# Mutating a minibinder against a SixA phosphatase family protein

The starting design was a 93-residue minibinder that rested the face of a β-sheet against helices and loops of its target, a SixA phosphatase family protein from Mariniradius. All structures and outcomes here came from computation, and no affinity was measured.

Target sequence: MLALYLLRHGESTPVNSVSGDIGRNLTSTGREKLLQLAKLLKRKNINFDHLLVSPAKRTMETKSVLESELGDLDFEIDESLYEGIPRALIDAICRQPKEFKSILLVGHNPGISAVASYFSGDNFISLSPGMMAIIYFNLEDWKMLSANSGTLMEILH

Starting binder sequence: MEKIRLEYGGREFEVEGLDVYVDDDGPVIFEFTKKFYDEEELDEQLEKLKELYEKLREAVREEDESYSVGLFINVKPFDDHWSVFAVIFITER

Folding the sequences together gives this model.
Amino acid sequence: MLALYLLRHGESTPVNSVSGDIGRNLTSTGREKLLQLAKLLKRKNINFDHLLVSPAKRTMETKSVLESELGDLDFEIDESLYEGIPRALIDAICRQPKEFKSILLVGHNPGISAVASYFSGDNFISLSPGMMAIIYFNLEDWKMLSANSGTLMEILH
Amino acid sequence: MEKIRLEYGGREFEVEGLDVYVDDDGPVIFEFTKKFYDEEELDEQLEKLKELYEKLREAVREEDESYSVGLFINVKPFDDHWSVFAVIFITER
Repeated sequence: MLALYLLRHGESTPVNSVSGDIGRNLTSTGREKLLQLAKLLKRKNINFDHLLVSPAKRTMETKSVLESELGDLDFEIDESLYEGIPRALIDAICRQPKEFKSILLVGHNPGISAVASYFSGDNFISLSPGMMAIIYFNLEDWKMLSANSGTLMEILH
Repeated sequence: MEKIRLEYGGREFEVEGLDVYVDDDGPVIFEFTKKFYDEEELDEQLEKLKELYEKLREAVREEDESYSVGLFINVKPFDDHWSVFAVIFITER
């Protein structure tokens, strides 16, 4: 059993000429919503073996808000998750070691919604800021993941 | 060429392209479901969907770079046909 958690970063400030898109921060509303999500994850006793995160400010801040409740997470910054096509996200997930049983990916639309839909297969999944899709696979190795191989268990927000 | 008017997040977008019917209130701007019994017809339809996606993506990006367009296609094989479900959707980056 493998568990994939796909989280779209929280609500963020608009693009501005000073910091550009990659430097956009979370809004105060975005942070508050993510804090409630983190508390929910803690109550559900949900743990992650590894975190994949985009280098964008808003995804790194999303990680930090989760860590404020869950404690420090073992993580990796993956450049391909920023502006990457859905294939880049899928490849990043599929190359993870089989010793990891639960993986959280913090990323961006449209890629993160497309990937959630790709693995679940039956329905289009549109993730709003700060929403998390939980997908289980009856498989033992991330390299075996393919289209329609997962089951959407829940969407948290 | 026909123009498609979209509304998302309180913003209006004007897109030039093929005839497309869109949901004014949701992130989905195009939804397609069909069965195909001929592989050549399936391939032709998938190519047209990709072309539509590329045109919509570029038009939305040119209007407001804070928005992007995603494409989802699910092709399920059966004994005598393929079932295709596809969505083109608009989102903030």

Binder residues V28, F72, F85, V87 and F89, on strands 4 to 6, gathered around the target's F124. Binder S68, F89 and T91 lay against target P110. Polar contacts bordered these patches: binder N74 hydrogen-bonded to target N148, K76 formed a salt bridge with target D122, and the C-terminal R93 paired with target D21 and E83.

Each mutant was made from the best design so far and compared with it. All mutations were in the binder.

## Mutant 1: D25E

D25, in a binder loop, had no steady contact with the target. D25E kept its charge and added one methylene group.

Predicted affinity fell, and the mutant could not be placed reliably on the target. The contacts offered no explanation, and the starting design was retained.

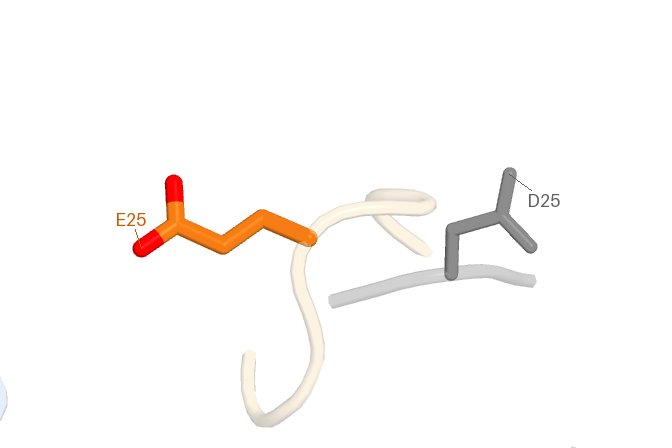
D25E overlaid on the earlier pose, with the old side chain gray and the new one orange; target residues, blue in these close-ups, are too distant to appear. These views use one predicted model apiece and draw its polar contacts as dashes; the discussion ignores those that don't recur across predictions.

## Mutant 2: S66D and S68P

Loop residue S66 grazed target V15, while S68 on strand 5 rested against target P110. They became aspartate and proline.

The pair decreased predicted affinity, left the binding pose uncertain and was discarded. Proline lacks a backbone amide hydrogen and may have disturbed the strand, but the new charge at 66 could also have been responsible.

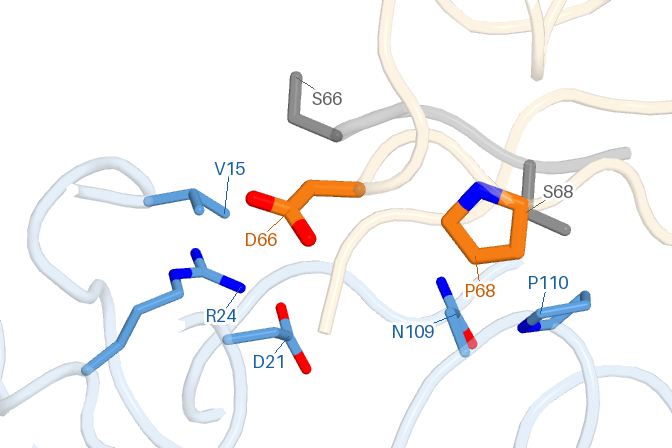
S66D and S68P overlaid on the earlier pose, with target V15, D21, R24, N109 and P110.

## Mutant 3: R5K

R5K exchanged one positive side chain for another on strand 1, where the arginine made no lasting target contact.

Predicted affinity was essentially unchanged. The lysine made no lasting contact either, consistent with a position outside the interface, and R5 stayed.

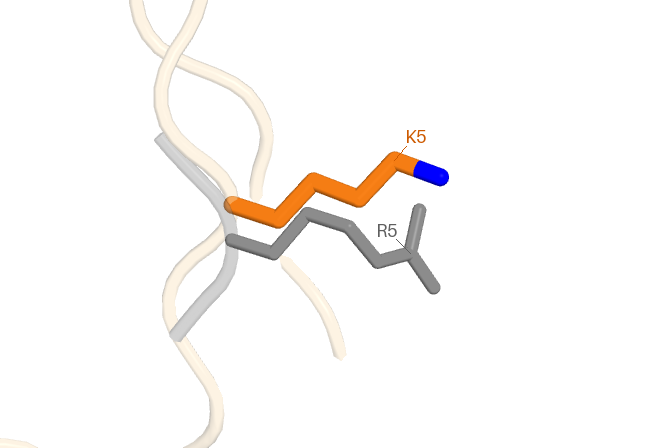
R5K, with no target residue near enough to draw.

## Mutant 4: P27K and V87Q

P27 on strand 4 brushed target S126, and V87 on strand 6 lay against target F124. Lysine and glutamine replaced them.

Predicted affinity decreased, no dependable pose emerged, and both mutations were dropped. A polar amide was probably a poorer neighbor for the F124 ring than valine, although its effect could not be separated from that of P27K.

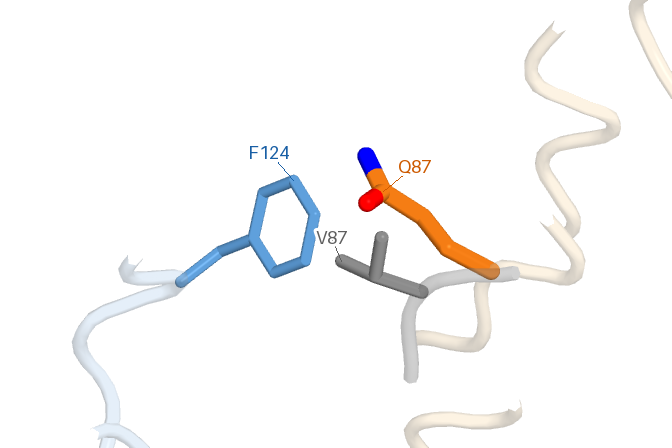
V87Q beside target F124.

## Mutant 5: R57Y and T91S

R57 on helix 1 had no persistent target partner. T91 on strand 6 hydrogen-bonded to target N109 and touched both N109 and P110. They became tyrosine and serine.

Predicted affinity rose, making this the best design so far. S91 preserved the threonine's contacts, and Y57 just reached target E83. Elsewhere, binder E65 met target D21, and binder E92 gained a salt bridge with target R24. This polar edge may have settled more closely, but neither mutation could be credited alone.

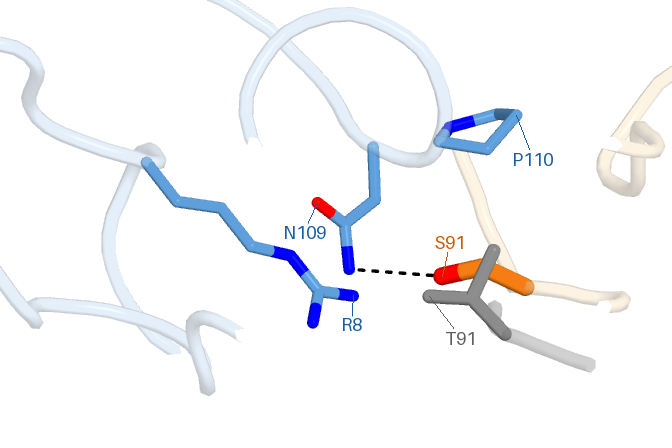
T91S with target R8, N109 and P110.

## Mutant 6: S68G

S68G removed the small side chain that rested against target P110.

There was little change in predicted affinity. G68 only skimmed P110, and binder S91 lost its contact with that proline, while binder F72 gained one with target N123. The serine's hydroxyl appeared dispensable, but with nothing gained overall, S68 remained.

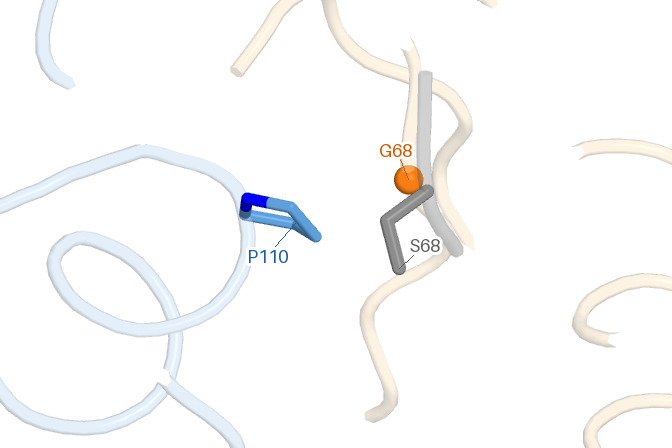
S68G beside target P110.

## Mutant 7: S68D

S68D put a carboxylate in place of the same serine, next to target P110.

Predicted affinity fell sharply, and the complex had no trustworthy pose. Since glycine had been tolerated, losing the hydroxyl was an unlikely cause. More plausibly, a larger, negative side chain fitted badly between the nonpolar P110 ring and the target's acidic E83. The mutation was rejected.

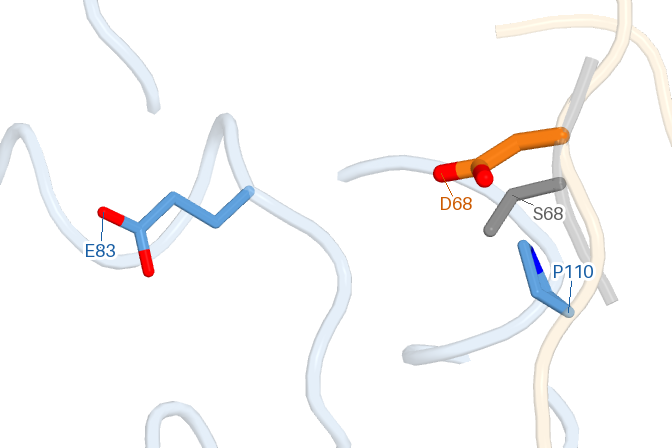
S68D with target E83 and P110.

## Mutant 8: T33K

T33 on strand 4 made no steady contact with the target. T33K introduced a long, positively charged side chain there.

Predicted affinity increased, and the mutation was carried forward. K33 had no steady target contact either, so the contacts did not account for the gain.

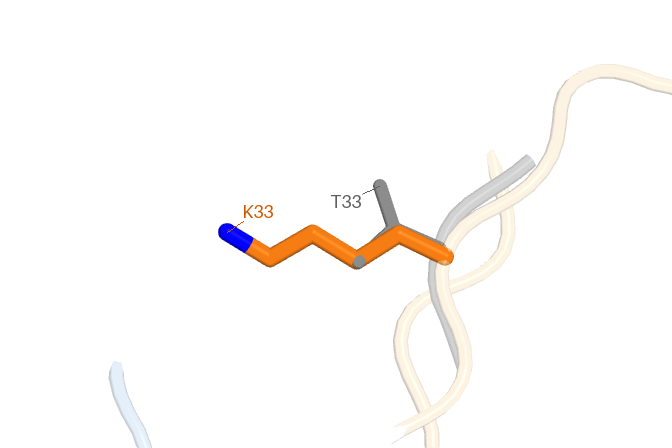
T33K, with no target residue within drawing range.

## Mutant 9: D25E

D25E was tried again, now in a binder carrying R57Y, T91S and T33K. The aspartate still had no regular target partner.

This time predicted affinity held about level. The glutamate found no partner either, and the best design so far kept D25.

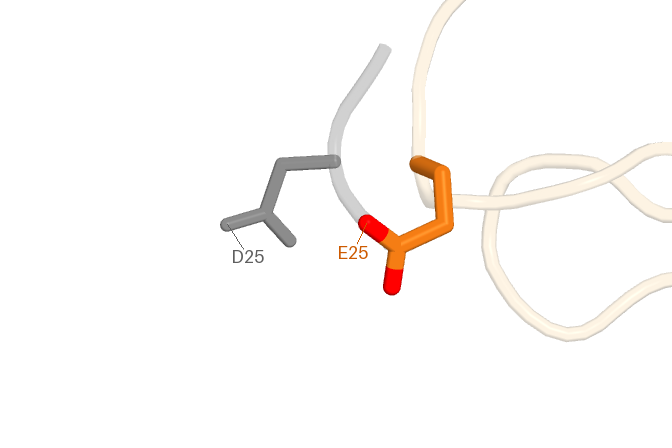
D25E, with the old binder overlaid on the new pose and no target residue close enough to show.

## Mutant 10: S68G and F89Q

S68 touched target P110, and F89 on strand 6 spanned target P110, S113 and F124. They became glycine and glutamine.

Predicted affinity fell, and the pair was set aside. G68 kept only slight contact with P110. Q89 still reached P110 and F124 and added a hydrogen bond to target S126, but lost S113; binder F85 also lost contact with target N123. Because S68G had been neutral in an earlier background, F89Q was the likelier cause. A new hydrogen bond apparently did not compensate for lost nonpolar surface.

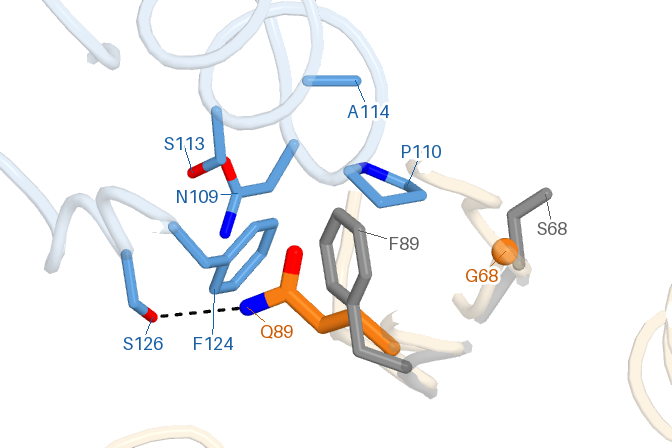
F89Q and S68G with target N109, P110, S113, A114, F124 and S126.

## Mutant 11: V87L and F89P

Both positions lay on strand 6, with V87 against target F124 and F89 against P110, S113 and F124. Leucine and proline took their places.

A large decrease in predicted affinity followed, with no reliable pose, and neither mutation was kept. Proline probably disrupted the strand as well as removing the aromatic ring. Whether leucine alone would fit at 87 remained unknown.

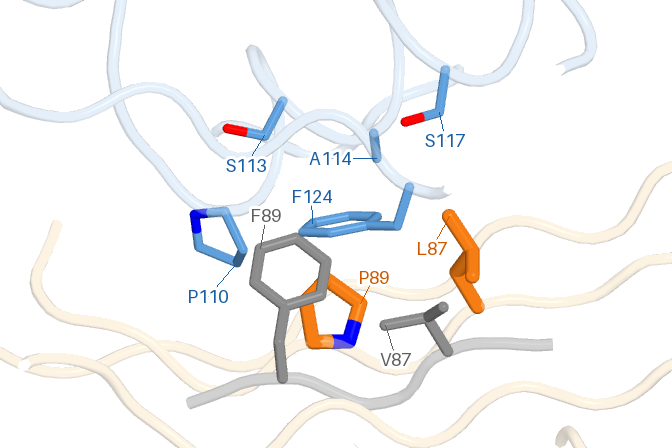
F89P and V87L with target P110, S113, A114, S117 and F124.

## Mutant 12: P27S and G70A

P27 lightly touched target S126, as G70 on strand 5 did target P110. They became serine and alanine.

Predicted affinity rose, and both mutations joined the best design so far. S27 had no steady target contact, whereas A70 nestled against target P86 and P110, and binder F89 gained contact with target N109. The new methyl group plausibly filled a small gap by the two prolines. Removing proline from strand 4 may also have helped, and the two effects were not separated.

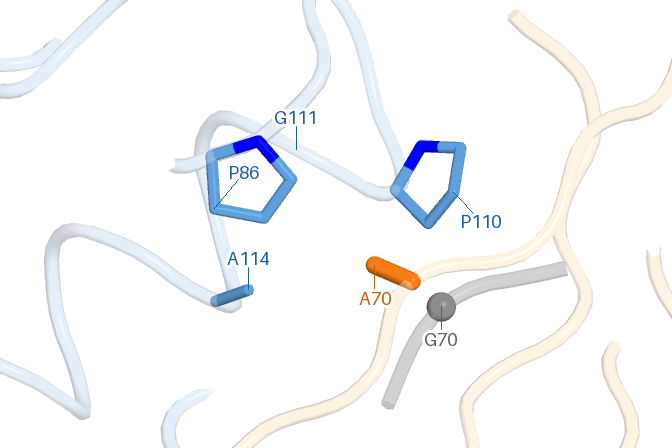
G70A with target P86, P110, G111 and A114.

## Mutant 13: F89L

F89 now touched target N109, P110, S113 and F124. F89L substituted a smaller side chain that was still hydrophobic.

Predicted affinity stayed about the same, and F89 was retained. L89 gave up N109 and S113 but kept P110 and F124. Glutamine had also reached those two, so their coverage by a nonpolar group seemed to matter more than aromaticity.

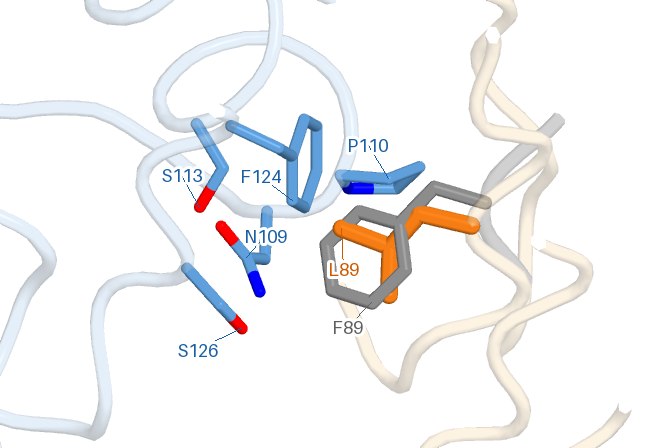
F89L with target N109, P110, S113, F124 and S126.

## Mutant 14: S68I and F89Y

S68I placed a branched hydrophobic group where serine met target P110. F89Y added a hydroxyl to the ring that contacted target N109, P110, S113 and F124.

Predicted affinity fell steeply, the pose became uncertain, and the mutant was discarded. Isoleucine may have crowded a site where only serine and glycine had been tolerated, or the tyrosine hydroxyl may have been buried without a partner.

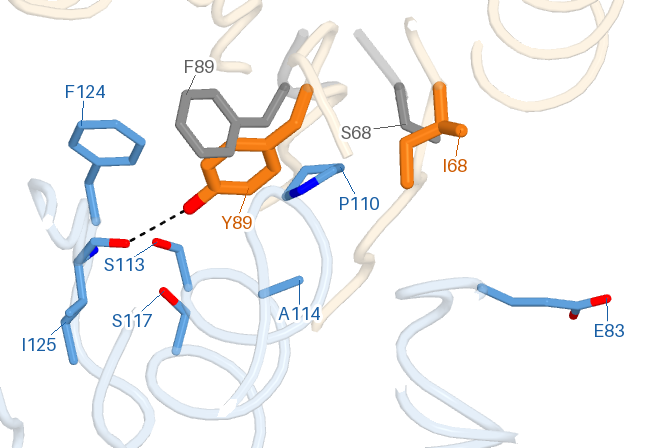
F89Y and S68I with target E83, P110, S113, A114, S117, F124 and I125.

## Mutant 15: D25E

D25E was introduced into the binder that now also carried P27S and G70A. D25 still lacked a steady target contact.

Predicted affinity increased, and the mutation was adopted. E25 formed a salt bridge with target R8. Binder I29 also met target F124, F72 met target A114, and K33 hydrogen-bonded to the backbone of target D122.

The same mutation had thus been unfavorable, neutral and favorable in different backgrounds. Perhaps the loss of nearby P27, or a small shift in pose, let the longer side chain reach R8.

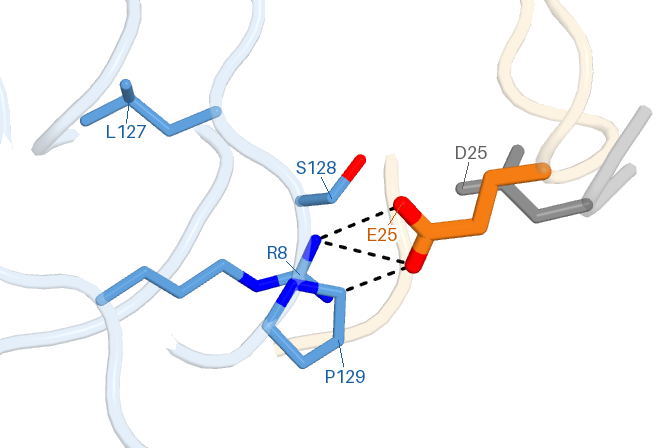
D25E with target R8, L127, S128 and P129.

## Mutant 16: A70K

A70 sat against target P86 and P110. A70K replaced its methyl group with a long, charged chain.

The decrease in predicted affinity was large, and no convincing pose was found. A space that accommodated glycine or alanine probably had neither room for lysine nor a partner for its charge. A70 stayed.

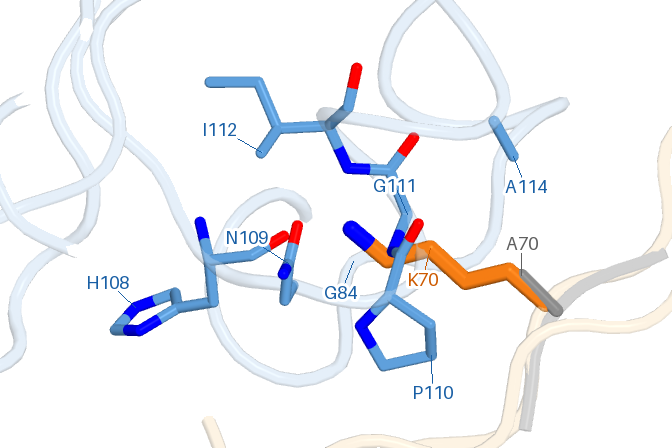
A70K overlaid on the earlier pose, with target G84, H108, N109, P110, G111, I112 and A114.

## The final design and what the target favors

The best design overall was mutant 15, carrying D25E, P27S, T33K, R57Y, G70A and T91S. Its interface was modelled with confidence, and its predicted affinity was far above that of the starting design.

Final binder sequence: MEKIRLEYGGREFEVEGLDVYVDDEGSVIFEFKKKFYDEEELDEQLEKLKELYEKLYEAVREEDESYSVALFINVKPFDDHWSVFAVIFISER

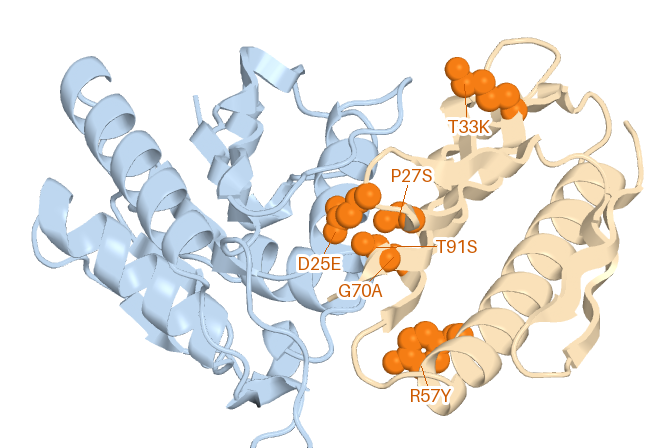
The final complex, with the target pale blue, the binder pale orange and the side chains that differ from the start as orange spheres.

The predictions favored a nonpolar surface around target F124, supplied by binder I29, F72, F85, V87 and F89. Position 89 also covered target P110 and accepted either phenylalanine or leucine. Beside the target's prolines, small residues were preferred: serine or glycine at binder position 68 and alanine at 70.

Around this core, the favored design matched the target's polar groups. Binder E25 paired with target R8, E92 with R24, R93 with D21 and K76 with D122. Hydrogen bonds joined binder S91 to target N109, Y57 to E83, and K33 and N74 to the target's backbone. Several of these contacts appeared only after mutations elsewhere.

The predictions argued most directly against aspartate at 68 and lysine at 70. With less certainty, because the mutations came in pairs, they also disfavored bulk at 68, polar groups at 87 and 89, and proline introduced into the strands facing the target.